# Nanobody replacements against an EthD domain-containing protein

The binder covers a mostly helical surface of an EthD domain-containing protein from Corynespora cassiicola Philippines, where aromatic and aliphatic side chains lie among charged ones. All structures and changes in binding described here come from calculation, not experiment.

Target: MGYTIFAIQTRKSELTPNQFMDYYDNVHIPILKECVGDAFPKKHSRYFVSRQPAEEGKEDKHVPVVFYCKPEEITYDVIAIMEFEDFEAFLRFHEAYDKNPRKAEMDADQASFVDFSKLKAVATEDPHVTER

Starting nanobody (VHH): EVQLVESGGGLVQAGGSLRLSCAASGSIFSDALVGWYRQAPGKQRVVVASIFPNGSTKYSNSVKGRFTISRDNAKNTVYLQMNSLKPEDTAVYYCWLLHGMGNFYWGQGTQVTVSS

Predicted starting complex, target first:
Amino acid sequence: MGYTIFAIQTRKSELTPNQFMDYYDNVHIPILKECVGDAFPKKHSRYFVSRQPAEEGKEDKHVPVVFYCKPEEITYDVIAIMEFEDFEAFLRFHEAYDKNPRKAEMDADQASFVDFSKLKAVATEDPHVTER
Amino acid sequence: EVQLVESGGGLVQAGGSLRLSCAASGSIFSDALVGWYRQAPGKQRVVVASIFPNGSTKYSNSVKGRFTISRDNAKNTVYLQMNSLKPEDTAVYYCWLLHGMGNFYWGQGTQVTVSS
Repeated sequence: MGYTIFAIQTRKSELTPNQFMDYYDNVHIPILKECVGDAFPKKHSRYFVSRQPAEEGKEDKHVPVVFYCKPEEITYDVIAIMEFEDFEAFLRFHEAYDKNPRKAEMDADQASFVDFSKLKAVATEDPHVTER
Repeated sequence: EVQLVESGGGLVQAGGSLRLSCAASGSIFSDALVGWYRQAPGKQRVVVASIFPNGSTKYSNSVKGRFTISRDNAKNTVYLQMNSLKPEDTAVYYCWLLHGMGNFYWGQGTQVTVSS
């Protein structure tokens, strides 16, 4: 079936949600894909948290649209979903990244828009899907 | 930086057993996904076994039931107990450690040779 990782990521505090989304899609993904080539995940999906501008003068300038929780409980900005063909493909992706002659460039790229102190990643079971 | 040192390889007759050990340096071992893969001459590396921080394990079908992976977080060490060895298990065995993006390490490997 495959091997799927959820990465839960928070934007750097100096970025707006739109700057974060634009950088992720138009700068980070192309760099990563170019550097790791065939080791890139079969599918890389990004589900960005919807955020709206807050009232002027508020510390949190972009408030998440939430259900069943307080806005301050949602500190992340994206759930990135990486789907690999299998567990070996997942390991080859990390090997390709770590052995890359452009590793320092990729590290700096990620550090420019993601707050690593808040990064979480988890593997999931195979997707359980119900369609209409 | 993490260094990984494998030991315990050698020559053994078919049906025999070996226990591989891999000692990791540094402080990230207990939070890491660790495991073993092997490479036979002229073949691609294949994952043999892995063990997650919570103790969950995965095995390739070719070794399931014969090999057991375990970890000792106090000693920063991962083990591979290999029982009922077959000639097709002959390979260089590498331990590896993954702790997030950009933190994938492996050792220099240890040779396992199974004679018929």

Numbering is sequential along each chain, not by an antibody scheme. At the start, binder L33, S50, F52 and W96 surround target F87, CDR3 lies along the target helix near H94, and framework R45 forms a salt bridge with target E95. Each step makes replacements in the incumbent, the best design so far, and is compared with it.

## Step 1: M101I

M101I, in CDR3, is predicted to be beneficial and enters the incumbent. Methionine lies against target F93, H94 and Y97, whereas isoleucine meets target L119, and the backbone of binder G102 gains a hydrogen bond to target H94. The shorter, branched side chain may help the loop settle against the helix.

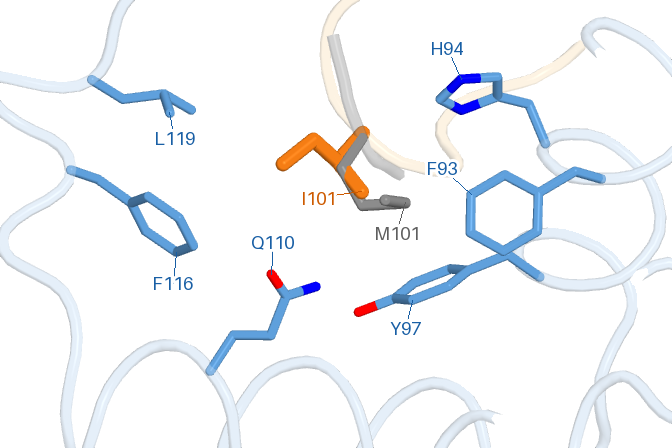
M101I near target F93, H94, Y97 and L119, with the old side chain gray, the new one orange and target residues blue. Only one of the repeated predictions is pictured each time, with dashes for its possible hydrogen bonds; some don't hold up in repeat predictions, and the text doesn't count them.

## Step 2: F52G and G102T

Predicted affinity falls sharply with F52G in CDR2 and G102T in CDR3. In the incumbent, F52 only grazes target Y3 and F87, while the G102 backbone hydrogen-bonds to target H94 and K103. The variant cannot be placed reliably on the target. Losing the ring or crowding the loop could each be responsible.

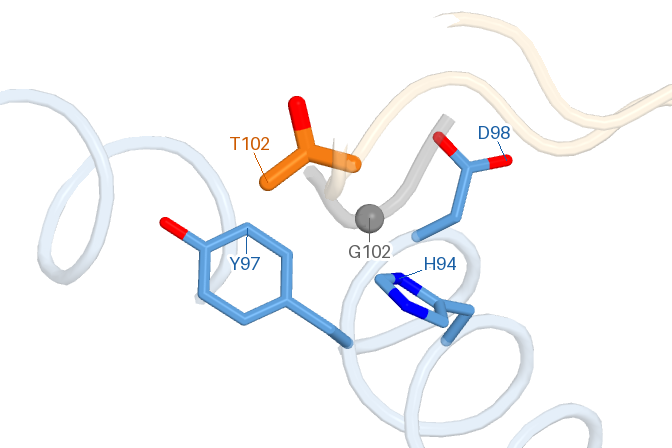
G102T beside target H94, Y97 and D98.

## Step 3: L98K and G100Q

The CDR3 pair L98K and G100Q is strongly disfavored by the calculation. L98 rests against target F90 and H94, and G100 brushes H94. No dependable binding geometry emerges. A charged lysine seems ill suited to that aromatic patch, though the glutamine may also contribute.

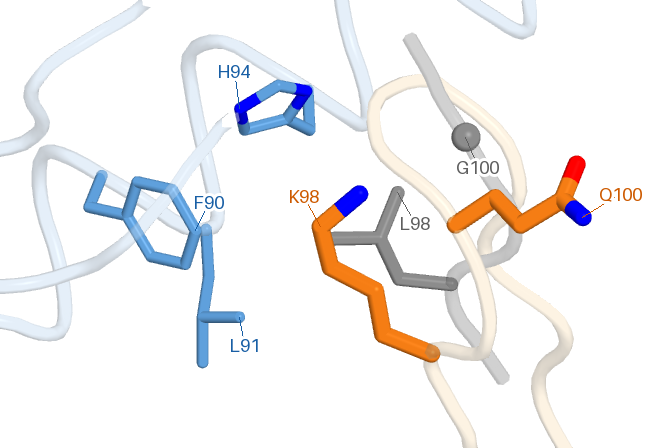
L98K and G100Q near target F90, L91 and H94.

## Step 4: L33I and N103F

L33I in CDR1 with N103F in CDR3 gives a large predicted loss. L33 contacts target F87, and N103 hydrogen-bonds to target K103. Phenylalanine's side chain cannot make such a bond, and isoleucine moves the branch closer to the backbone. The variant's position is too uncertain to show which matters.

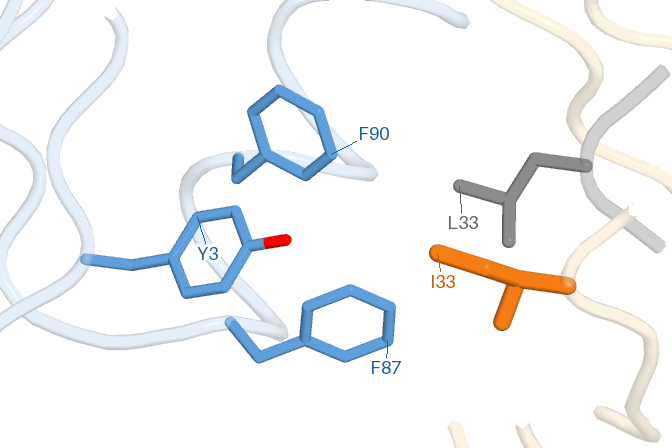
L33I near target Y3, F87 and F90.

## Step 5: G102I

G102I alone is expected to hurt badly. Glycine's backbone bonds to target H94 and K103, and with isoleucine the model finds no convincing complex. The loop probably needs glycine's small size or backbone freedom to approach the helix.

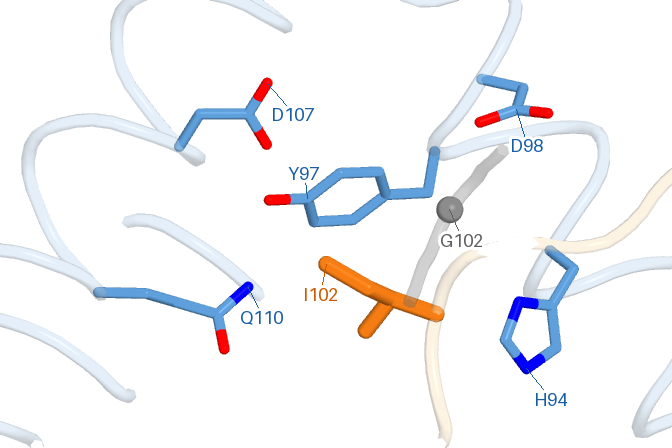
G102I among target H94, Y97, D98 and Q110.

## Step 6: S50A and K58R

Predicted affinity rises with S50A and K58R, both in CDR2, and the pair is carried forward. Alanine keeps serine's contact with target F87 without bringing a hydroxyl to the ring. Arginine retains lysine's contact with F87 and also reaches target Y3, plausibly because its flat guanidinium group suits aromatic neighbors. Either change could account for the gain.

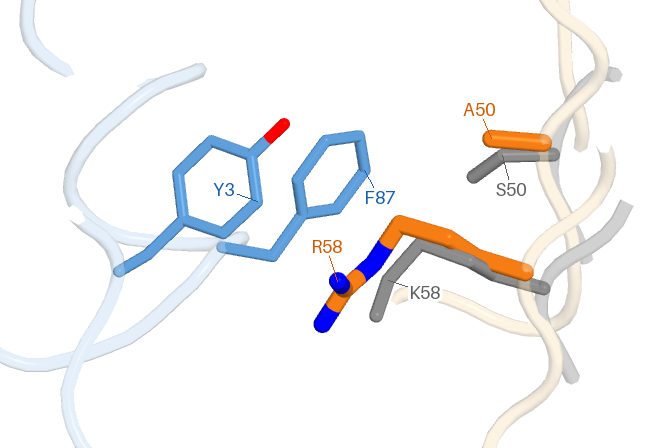
S50A and K58R beside target Y3 and F87.

## Step 7: A50G and F104Y

The calculation strongly disfavors A50G in CDR2 combined with F104Y in CDR3. Without the methyl group, position 50 hardly reaches target F87. Tyrosine stays against target E95 and D98 but gives up phenylalanine's contact with L91 and its backbone bond to D98. Binder V47 and G102 lose their backbone bonds too. Several new contacts, including V47 with target L91, apparently fail to compensate.

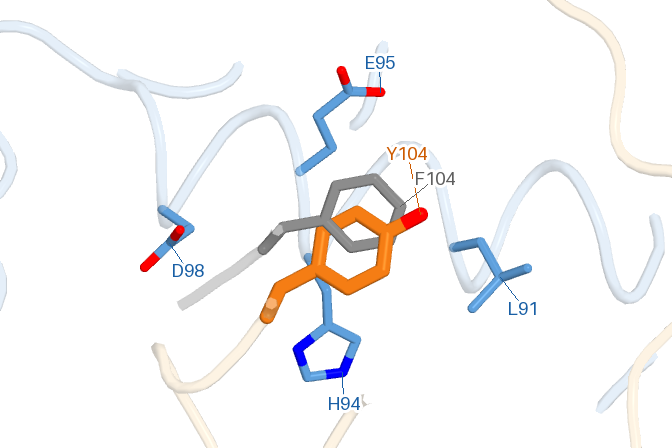
F104Y near target L91, H94, E95 and D98.

## Step 8: L98M

L98M, in CDR3, is predicted to be highly deleterious. Methionine keeps leucine's contacts with target F90 and H94 and adds L91. However, binder Y37 loses target L91, and the hydrogen bonds from binder G102 to target H94 and from binder N103 to target K103 disappear. The longer side chain may unsettle its neighbors, so an extra contact need not mean a better fit.

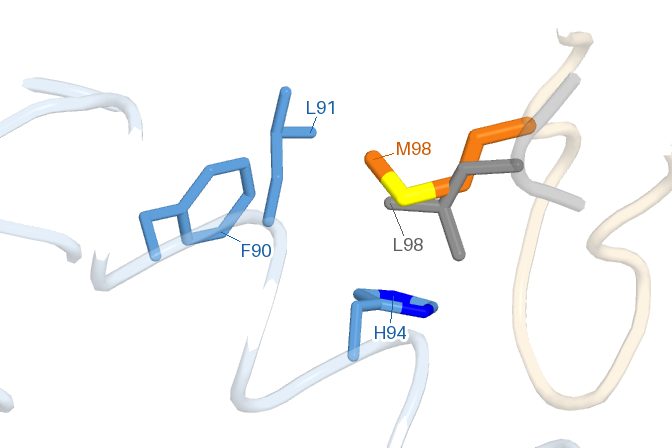
L98M against target F90, L91 and H94.

## Step 9: G100Q and G102Y

A large predicted loss follows G100Q and G102Y in CDR3. Glutamine finds no lasting partner where glycine skimmed target H94. Tyrosine contacts target Y97 and Q110 and hydrogen-bonds to Q110, but glycine's backbone bonds are gone. Binder I101 gains a backbone bond to target H94, while binder W96, I101 and N103 lose target F87, Y97 and K103, respectively. The loop seems to accommodate the bulk at the expense of its earlier fit.

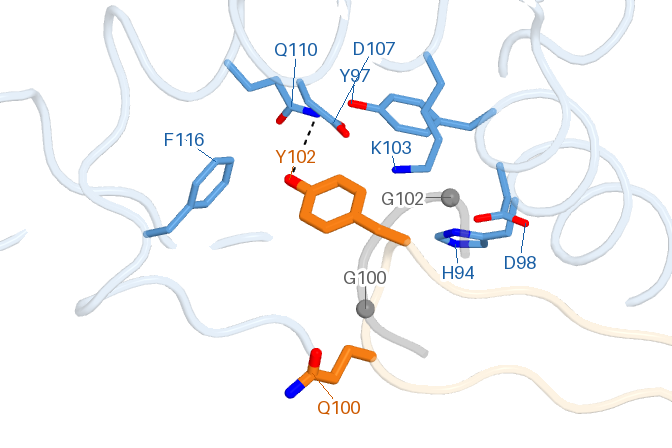
G100Q and G102Y near target H94, Y97, K103 and Q110.

## Step 10: I101L and F104L

Together, the CDR3 replacements I101L and F104L are expected to hurt considerably. Position 101 trades target Y97, its partner in the current incumbent, for H94 and L119. Position 104 gains target H94 but loses L91 and the backbone bond to D98. Binder G102 loses its bond to target K103, and binder R45 comes near the like-charged target K99. Hydrophobic character alone appears insufficient at this pair of sites.

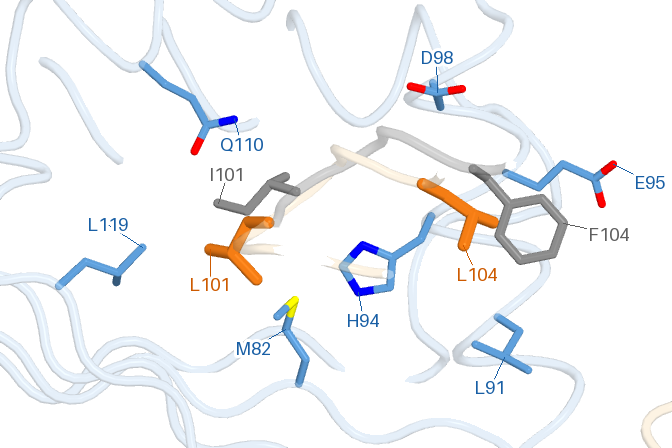
I101L and F104L near target L91, H94, E95, D98 and L119.

## Step 11: L33I and A50T

With L33I in CDR1 and A50T in CDR2, predicted affinity falls steeply. Both original residues touch target F87, and the variant has no trustworthy placement. Two side chains branched near the backbone may fit poorly around the ring, but their effects cannot be separated.

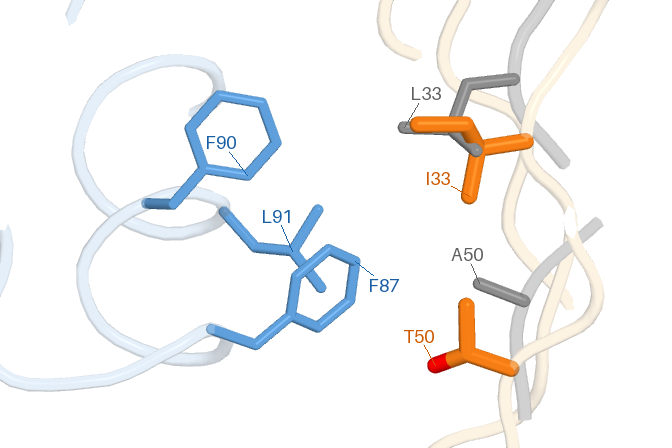
L33I and A50T near target F87, F90 and L91.

## Step 12: A50S and I101M

A50S and I101M, which restore two starting residues, are strongly disfavored by the calculation. Serine still touches target F87, and methionine spreads from target Y97 to F93 and H94. Yet binder G102 loses its backbone bonds, and binder V47 takes over from Y37 at target L91. Broader side-chain contact may come at the cost of the loop's backbone fit.

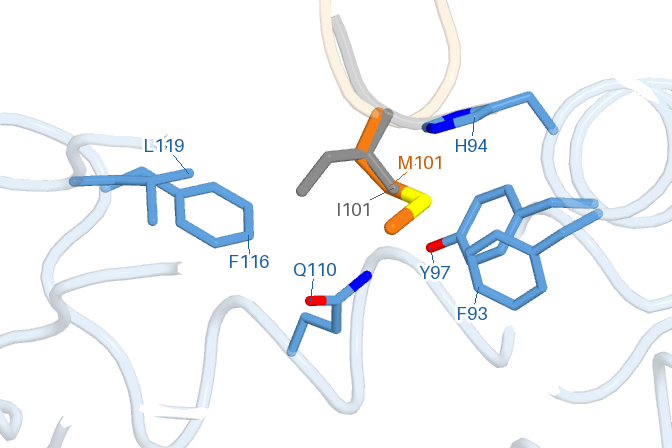
I101M beside target F93, H94 and Y97.

## Step 13: I101L and F104G

I101L with F104G, both in CDR3, brings a large predicted loss. I101 contacts target Y97, while F104 covers target L91, E95 and D98. The model cannot dock the variant with any certainty. Removing the ring probably leaves a gap and loosens the loop, although the leucine may share the blame.

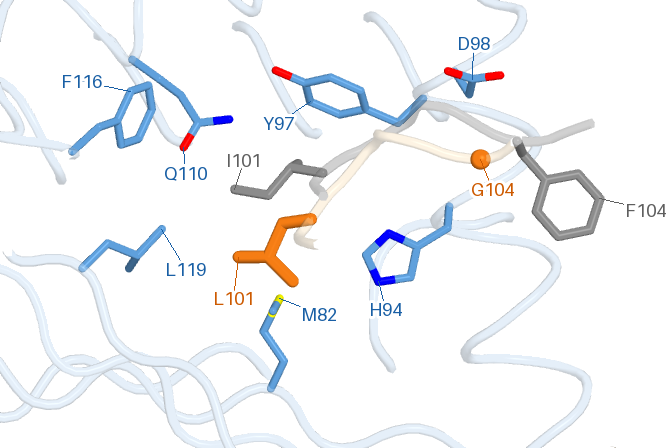
I101L and F104G near target H94, Y97, D98 and L119.

## Step 14: I101M

On its own, I101M is predicted to be deleterious. Isoleucine's contact with target Y97 gives way to glancing contacts with H94, Q110 and L119, and binder F104 loses target L91, though binder W106 gains target E95. This agrees with step 1. The loss is smaller than in step 12, suggesting that A50S adds a cost there.

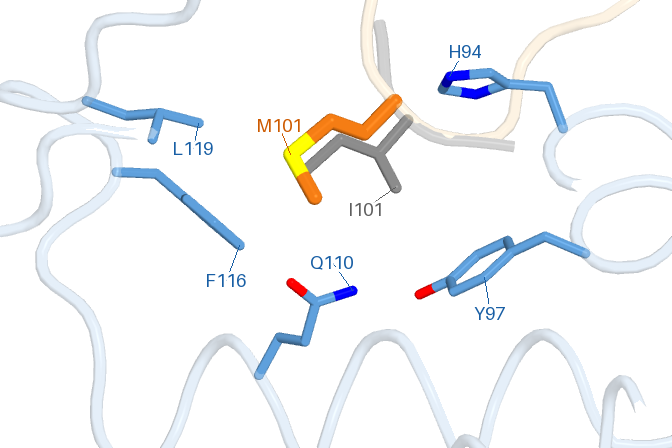
I101M near target H94, Y97, Q110 and L119.

## Step 15: G102E and F104R

The CDR3 replacements G102E and F104R are expected to hurt severely. Both original residues make backbone bonds to the target, and F104 also touches target L91. Glutamate might seem to complement target K103, and arginine E95 or D98, but no credible complex results. Charge pairing probably cannot make up for losing the glycine and the ring.

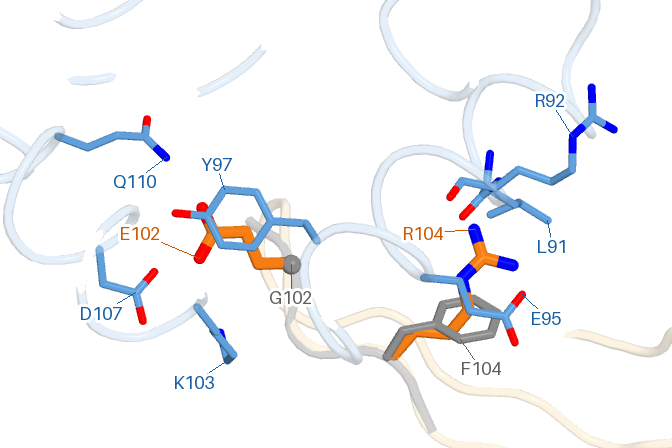
G102E and F104R, with the variant laid onto the incumbent's pose, near target L91, E95, Y97 and K103.

## Step 16: G55D and S56A

G55D and S56A, in CDR2, yield a predicted gain and join the incumbent. Neither position makes a persistent target contact before or after, so contacts do not explain the result. An effect on loop shape is possible.

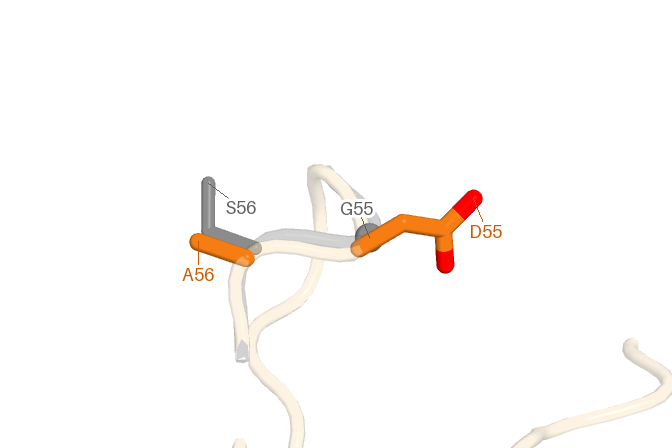
G55D and S56A, with no target residue close enough to be drawn.

## The resulting design

The best design overall carries S50A, G55D, S56A, K58R and M101I. The calculation strongly favors it over the start and models its interface with confidence.

Final nanobody: EVQLVESGGGLVQAGGSLRLSCAASGSIFSDALVGWYRQAPGKQRVVVAAIFPNDATRYSNSVKGRFTISRDNAKNTVYLQMNSLKPEDTAVYYCWLLHGIGNFYWGQGTQVTVSS

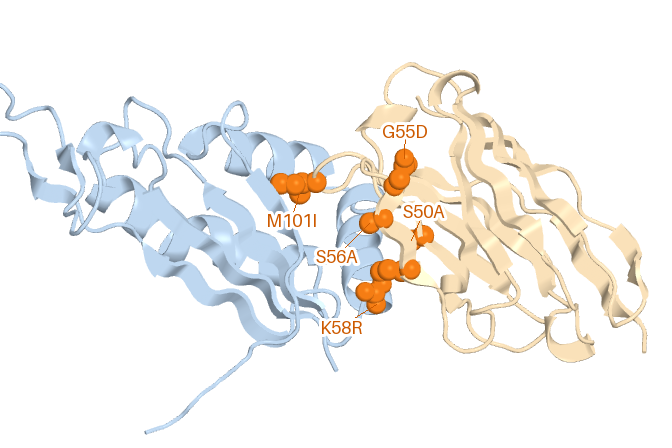
The final complex, with the target pale blue, the binder pale orange and side chains that differ from the start as orange spheres.

## What the predictions favor on this target

The predictions favor a close, largely nonpolar fit around target F87, supplied by binder L33, V47, A50, F52 and W96, with R58 also reaching target Y3. Binder Y37 and W96 cover target L91. Position 50 fares best as alanine, though it is never varied alone.

Along the helix, the single replacements support leucine at binder position 98 against target F90 and H94, isoleucine at 101 against H94 and Y97, and glycine at 102, whose backbone bonds to H94 and K103. Paired replacements give weaker support for keeping N103, a hydrogen-bond partner for target K103, and F104 against target E95 and D98. The framework contributes the R45 salt bridge to target E95, the V47 backbone bond to E88, and W106 against E95 and K99, although these positions are never varied.

The calculations argue against methionine at binder 98 or 101, bulk at 102, and new side-chain contacts gained at the expense of CDR3's backbone hydrogen bonds.